The target was a CSD domain-containing protein, with this sequence: MAAVTGKVKWFSNVKGYGFIEQEGGQDIFVHYSVIEGEGYKTLSEGDVVRFEIVQGEKGPQATKVVRESQAADQKS

The starting antibody Fv, numbered sequentially along each chain, was: VH: EVQLVESGAEVKKPGSSVKVSCKASGYTSANYIIHWVRQAPGQGLEWMGGIMPIIDTVYYAQKFQGRVTITADESTSTAYMELSSLRSEDTAVYYCAREDISTPPGRDVWGQGTTVTVSS VL: QSALTQPASVSGSLGQSVTISCTGTSSDVGRFEEFSWYQQHPGKAPNLMIYESNRASGVSNRFSGSKSGNTASLTISGLQAEDEADYYCSSLSPIMNVVFGGGTKLTVL

The predicted pose of the binder on its target:
Amino acid sequence: MAAVTGKVKWFSNVKGYGFIEQEGGQDIFVHYSVIEGEGYKTLSEGDVVRFEIVQGEKGPQATKVVRESQAADQKS
Amino acid sequence: EVQLVESGAEVKKPGSSVKVSCKASGYTSANYIIHWVRQAPGQGLEWMGGIMPIIDTVYYAQKFQGRVTITADESTSTAYMELSSLRSEDTAVYYCAREDISTPPGRDVWGQGTTVTVSS
Amino acid sequence: QSALTQPASVSGSLGQSVTISCTGTSSDVGRFEEFSWYQQHPGKAPNLMIYESNRASGVSNRFSGSKSGNTASLTISGLQAEDEADYYCSSLSPIMNVVFGGGTKLTVL
Repeated sequence: MAAVTGKVKWFSNVKGYGFIEQEGGQDIFVHYSVIEGEGYKTLSEGDVVRFEIVQGEKGPQATKVVRESQAADQKS
Repeated sequence: EVQLVESGAEVKKPGSSVKVSCKASGYTSANYIIHWVRQAPGQGLEWMGGIMPIIDTVYYAQKFQGRVTITADESTSTAYMELSSLRSEDTAVYYCAREDISTPPGRDVWGQGTTVTVSS
Repeated sequence: QSALTQPASVSGSLGQSVTISCTGTSSDVGRFEEFSWYQQHPGKAPNLMIYESNRASGVSNRFSGSKSGNTASLTISGLQAEDEADYYCSSLSPIMNVVFGGGTKLTVL
């Protein structure tokens, strides 16, 4: 469906998964394998991401996750 | 309230296999891991592995890699742990435990434990 | 040969406080994630007490957890007889591996 934007609530590099928070909605599960881009696929708390939500029988999951800004980069 | 009920006690000969089941009942979250943890008599807790059905992924402790198989049947809300090539050192209580990962800490729910005795 | 080190035993008197330590020995700067604490009475399954610094649902505020560097601590205040049990710390090592400490037997005097 249409892409949405959210902020990473938390992401565990050791486990390879985490959750994205969005306004007015529930937290969305994200696995490292759906993160697009080159290099090591990871996210950090506060990163702004664009993604799509897939509704599965086990609940919503993020897909096609693209990091738009890192929390650290937002200071500049 | 989620409950985990494990299969009954087993007595096994060395070299054989055992398969322990762990059935969930009650309300369950969609985001969870089922862990397997064993405890030999008088010893501490030892993690064996776990399964995360949402992404169809199984994790194994290195010590058990090649001897343990963890599966789940989502239609019956049941997870399984099979340990092969049993030795007397595998005599232990085998626990399943559910971790709700959507809101840590979500809930720590443990099965009652399955006693497996390996003897000649 | 756990990468998490706990004292084998600790003791305290009724009404006093006790602290149980859990130290990671990972060479990756000793960093472990998601420390948790479990209480186990004889013949029963473990029961989650603390996840990171948060008490599990229904756990008395006499139990608290903290972390400094790669050492997690469980503090039990106002010791009661029923606190006598084995206590295990747990953490996540770098290769998606759950690790338990060796356990600490708490004796209430």

Every structure and every verdict on binding here came from computation, not experiment.

## Trial 1: heavy S102L

We began in CDR-H3 with heavy S102L, at a serine that lay against target F19. The variant ranked about the same as the start, which remained the running best. The leucine still met F19, and light Y51 gained a hydrogen bond to target K15, but the extra bulk apparently offered little.

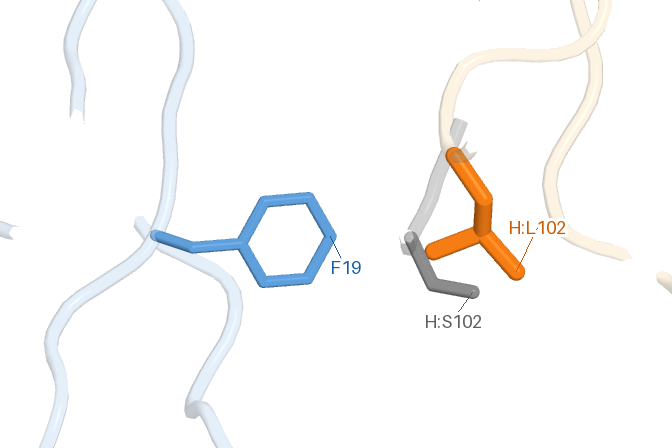
Heavy S102L beside target F19, with the old side chain gray, the new one orange and the target blue. Here and below, any dashes link polar atoms that lie close in one sampled model; only those that persist from model to model count as bonds in the text.

## Trial 2: heavy I55Q/light S93F

Next came a pair: heavy I55 in CDR-H2 had rested on target F29 and H31, while light S93 in CDR-L3 had grazed target V14. Predicted binding was essentially unchanged, and neither replacement was kept. The glutamine held H31 but lost F29, and the phenylalanine still only grazed V14. Both may have been neutral, or their effects may have cancelled.

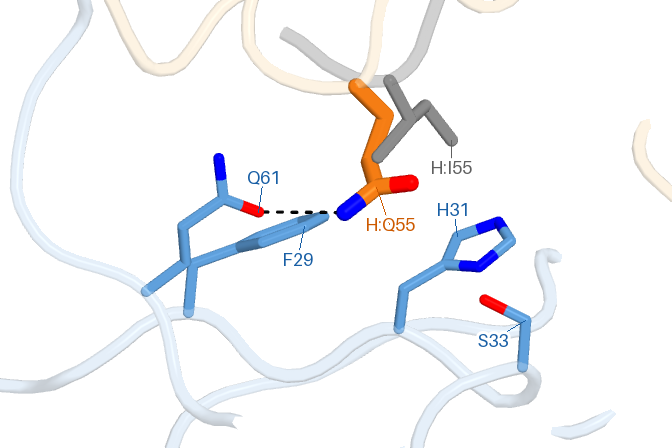
Heavy I55Q with target F29, H31, S33 and Q61.

## Trial 3: light E34R

Light E34R reversed the charge of a CDR-L1 glutamate that lay against target K15 and formed a salt bridge with it. This was predicted to destabilize the complex and was dropped. No reliable pose emerged, so we could only infer that arginine had exchanged attraction to the lysine for repulsion.

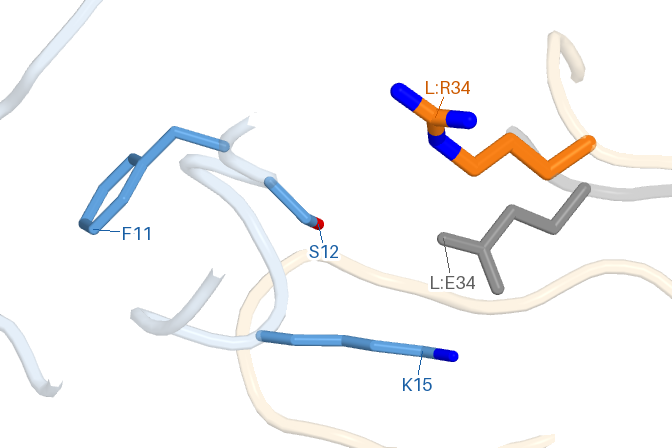
Light E34R, laid onto the earlier design's pose, with target F11, S12 and K15.

## Trial 4: heavy M52Q

In CDR-H2, heavy M52Q replaced a methionine that touched two aromatic rings, target Y17 and F29. The variant ranked worse, leaving the start as the running best. Its pose was too uncertain to read contacts from. Glutamine is similar in size to methionine, so the likely problem was a polar amide against a largely hydrophobic surface.

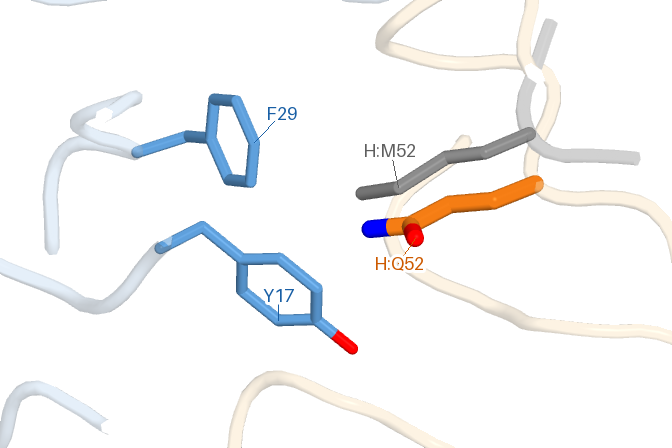
Heavy M52Q with target Y17 and F29.

## Trial 5: heavy P53L

One position along, heavy P53L changed a proline that only brushed target K58. It was predicted to improve binding greatly and became the running best. The backbone of heavy L53 now hydrogen-bonded to K58, and heavy Y59 gained a hydrogen bond to target H31. Proline restricts the backbone and lacks an amide hydrogen, so removing it may have let the loop settle, perhaps mattering more than the leucine side chain itself.

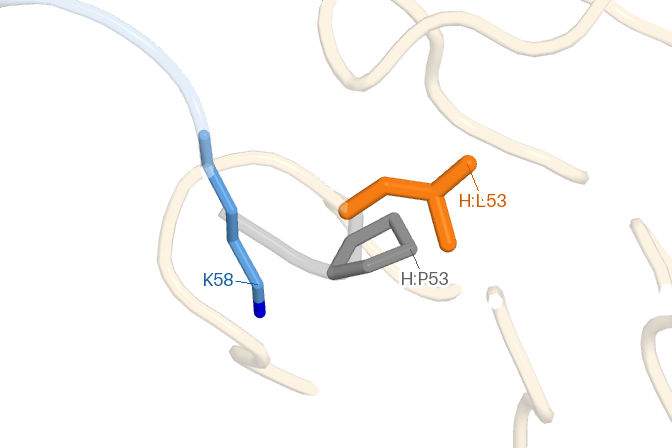
Heavy P53L with target K58.

## Trial 6: light I95N

On that background, light I95N replaced a CDR-L3 isoleucine that sat against target G16. The variant was predicted to bind worse and was set aside. The asparagine found no lasting contact, light E34 and P94 lost their packing against target V14, and the bond from heavy Y59 to target H31 disappeared. Losses across both chains suggested that the isoleucine helped seat the whole antibody.

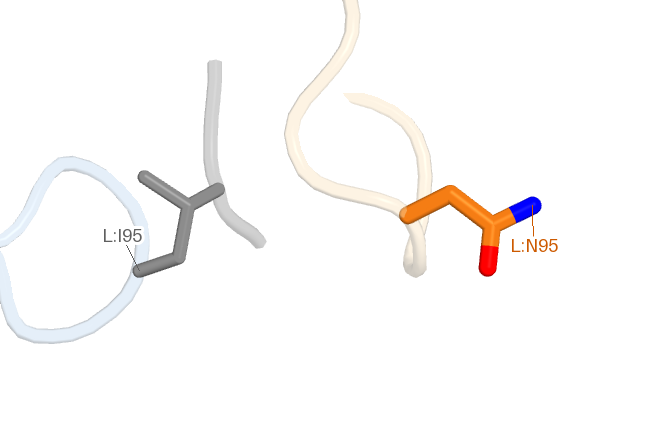
Light I95N, with the old binder laid onto the new pose and no target residue near enough to draw.

## Trial 7: light E33D

Light E33D shortened a CDR-L1 glutamate that leaned on target V14. The ranking hardly moved, and the glutamate stayed. Aspartate still reached V14, although neighboring light E34 lost its packing against target K15. Either length of acid seemed acceptable here.

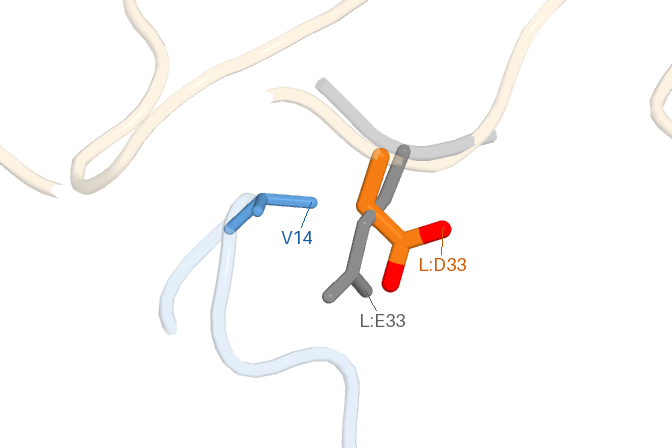
Light E33D with target V14.

## Trial 8: heavy D100P/S102T

Back in CDR-H3, heavy D100P/S102T changed an aspartate that skimmed target Y17 and the serine against target F19. The pair was predicted to stabilize the complex, and both replacements entered the running best. Yet the proline still only skimmed Y17 and the threonine still met F19, so contacts did not explain the gain. A stiffer loop was one possibility, but neither replacement could be credited alone.

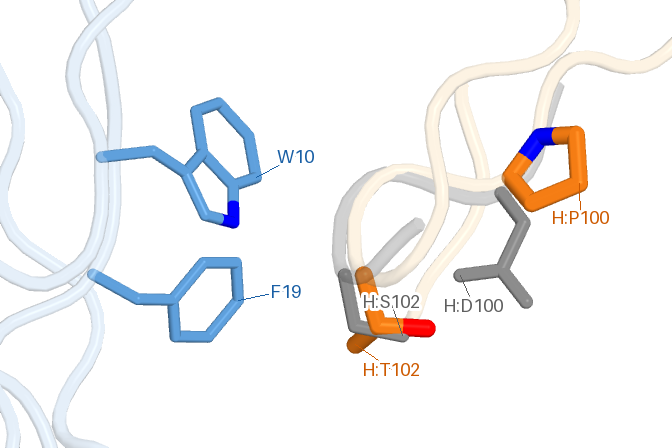
Heavy D100P/S102T with target W10 and F19.

## Trial 9: light S93D

Light S93D put an acid in place of the CDR-L3 serine that grazed target V14. It ranked far worse and was discarded. The aspartate made no consistent contact. Light M96 picked up V14, but light E34 lost both V14 and its hydrogen bond to target S12, and heavy Y59 lost its bond to target H31. Since phenylalanine had been tolerated here as part of a pair, charge seemed a likelier cause than size.

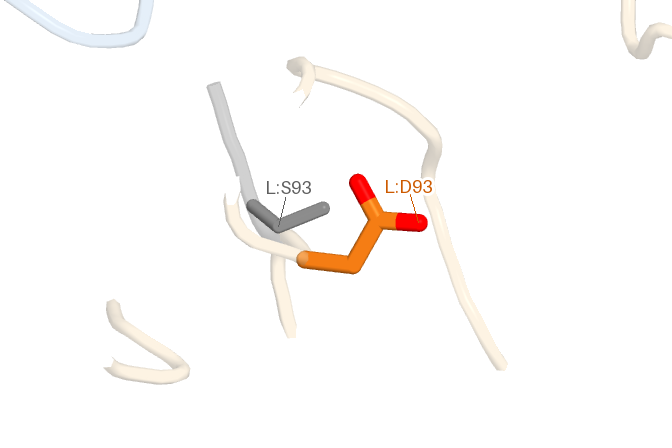
Light S93D, with the old binder laid onto the new pose and no target residue within drawing range.

## Trial 10: light I95N

Light I95N then returned on the newer running best, where the isoleucine touched target Y32 as well as G16. It was again predicted to impair binding and was not kept. This time the asparagine's backbone hydrogen-bonded to that of target V14, while light E34 lost its V14 contact. The bond apparently could not repay the loss of hydrophobic packing.

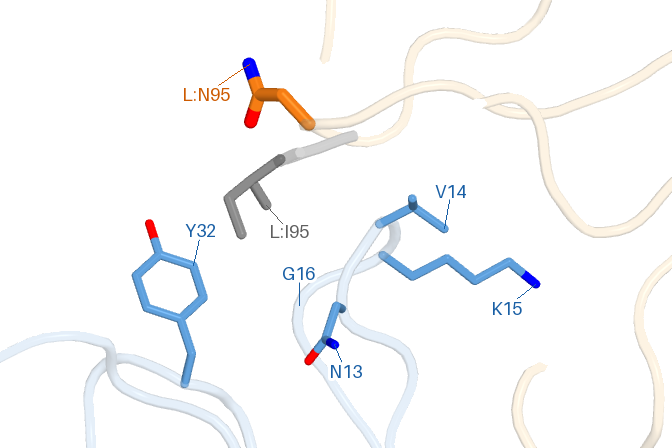
Light I95N with target N13, V14, K15, G16 and Y32.

## Trial 11: light E34Q

Light E34Q neutralized a glutamate that by now hydrogen-bonded to target S12, lay against target V14 and K15, and formed a salt bridge with that lysine. The variant ranked worse, so the glutamate remained. Glutamine kept the S12 and V14 contacts and hydrogen-bonded to K15, and heavy I101 even gained a backbone hydrogen bond to target Y17. With so much preserved, and arginine also disfavored, the negative charge was probably what mattered.

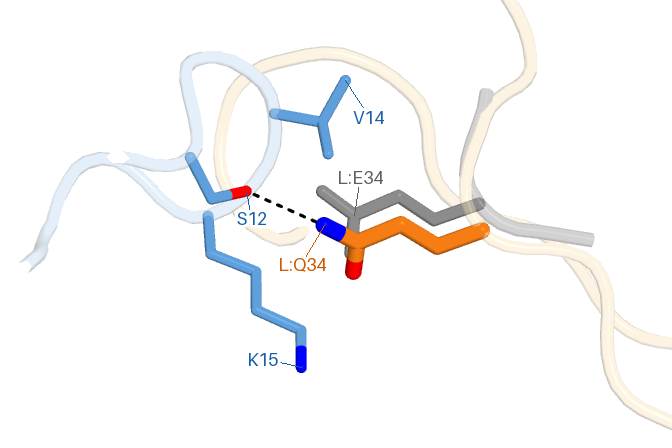
Light E34Q with target S12, V14 and K15.

## Trial 12: heavy Y59V

Heavy Y59V exchanged the CDR-H2 tyrosine that hydrogen-bonded to target H31. The replacement was predicted to destabilize the complex and went no further. Valine had no persistent contact with the target, and light M96 came away from target K15. Presumably a short side chain without a hydroxyl could neither reach nor bond to the histidine.

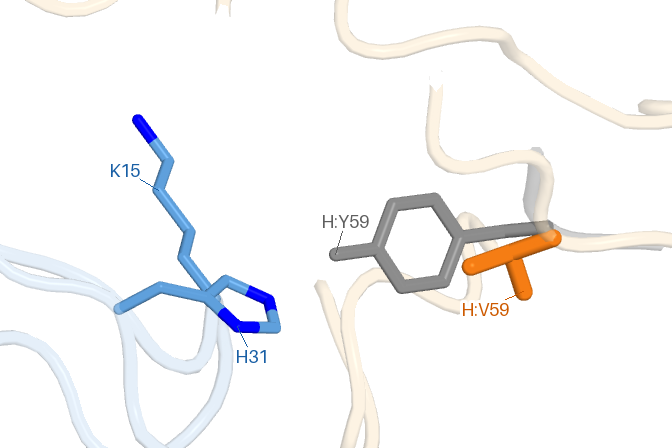
Heavy Y59V with target K15 and H31.

## Trial 13: light I95T

Light I95T offered another beta-branched side chain in place of the isoleucine against target G16 and Y32. It was predicted to bind far worse, and the running best stood. Threonine held no stable contact. Although light M96 gained target V14, light E34 lost target S12 and V14, and heavy Y59 lost its bond to target H31. Together with asparagine, this suggested that the position needed hydrophobic bulk and that branching alone was insufficient.

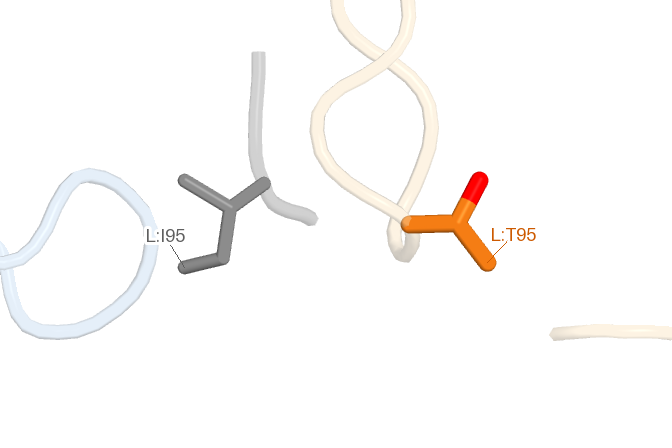
Light I95T, with the old binder laid onto the new pose and no target residue close enough to show.

## Trial 14: heavy M52L

Heavy M52L revisited the methionine lying against target Y17 and F29. This variant ranked better and became the running best. Leucine kept Y17 but no longer packed against F29, so the contacts alone did not account for the result. Perhaps it preserved the hydrophobic character that glutamine lacked, while having less flexibility to lose on binding than methionine.

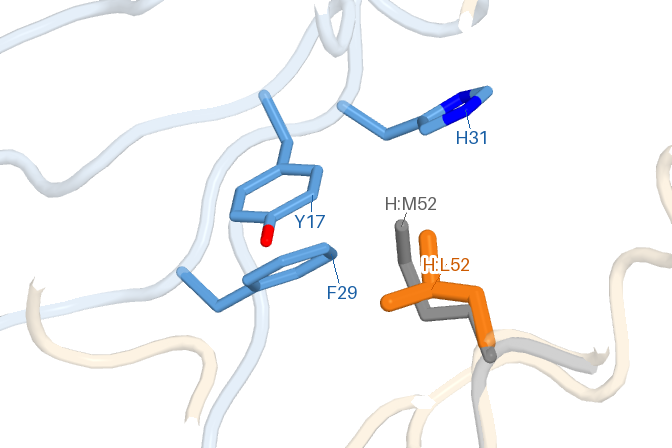
Heavy M52L with target Y17, F29 and H31.

## Trial 15: heavy I33V

In CDR-H1, heavy I33V trimmed an isoleucine that also rested on target Y17. Predicted binding stayed about level, and the isoleucine was retained. Valine still reached the ring, so the extra carbon was probably contributing little.

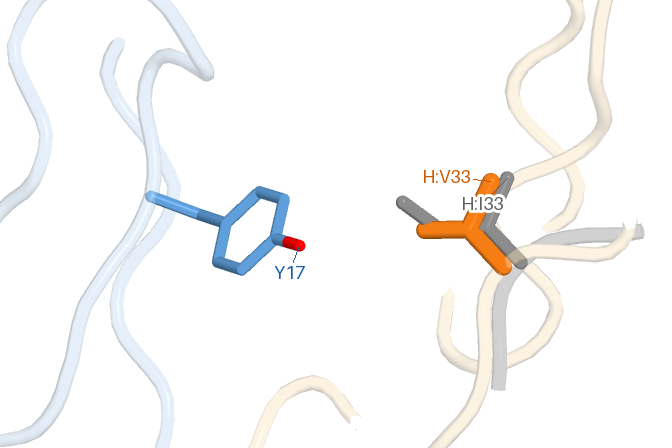
Heavy I33V with target Y17.

## Trial 16: heavy T102Y/P104E

Heavy T102Y/P104E altered two CDR-H3 residues. By this stage the threonine only brushed target W10 and F19, and the proline had no regular partner on the target. The pair ranked about even with the running best and was not adopted. The tyrosine packed against F19, while the glutamate remained unengaged. Closer contact with F19 seemed to bring little, unless the other replacement masked a benefit.

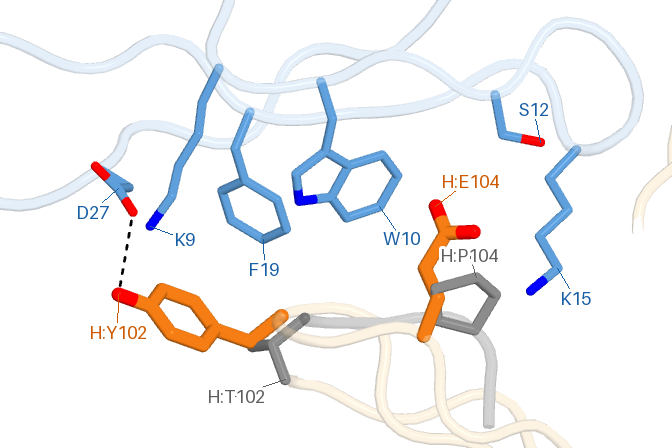
Heavy T102Y/P104E with target K9, W10, S12, K15, F19 and D27.

## What the predictions favored

The best design overall came from trial 14. It carried heavy M52L/P53L/D100P/S102T with an unchanged light chain, ranked far better than the start, and had a confidently predicted interface.

Its sequence was: VH: EVQLVESGAEVKKPGSSVKVSCKASGYTSANYIIHWVRQAPGQGLEWMGGILLIIDTVYYAQKFQGRVTITADESTSTAYMELSSLRSEDTAVYYCAREPITTPPGRDVWGQGTTVTVSS VL: QSALTQPASVSGSLGQSVTISCTGTSSDVGRFEEFSWYQQHPGKAPNLMIYESNRASGVSNRFSGSKSGNTASLTISGLQAEDEADYYCSSLSPIMNVVFGGGTKLTVL

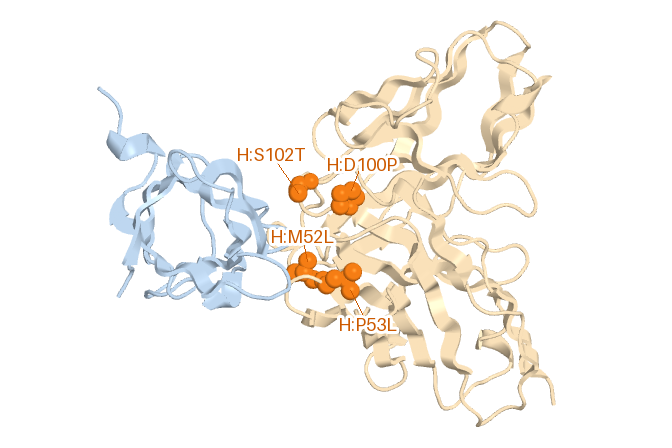
The whole final complex, with the target pale blue, the binder pale orange and the side chains that differ from the start as orange spheres.

So what did this target want? First, the predictions favored hydrophobic cover for its aromatic face. Heavy I33, L52 and I101 met target Y17, while heavy I54, I55 and I101 met target F29. Leucine was the best residue tried at heavy 52, and valine could stand in at heavy 33.

Second, they favored specific polar partners. Light E34 and heavy E99 formed salt bridges with target K15, though only the former was varied, and heavy Y59 hydrogen-bonded to target H31. Target K58 took a salt bridge from heavy D56 and a backbone hydrogen bond from heavy L53, where replacing proline gave the largest predicted gain. In CDR-H3, heavy P100 and T102 were favored as a pair, and larger residues at heavy 102 showed no clear advantage.

Third, they favored a light chain fitted closely around target V14 and K15, with light L92, P94 and M96 in contact there and a bulky hydrophobic light I95 against target G16 and Y32. The things to avoid, by these predictions, were small polar residues at light 95, aspartate at light 93, a neutral or reversed charge at light 34, glutamine at heavy 52, proline at heavy 53 and valine in place of heavy Y59.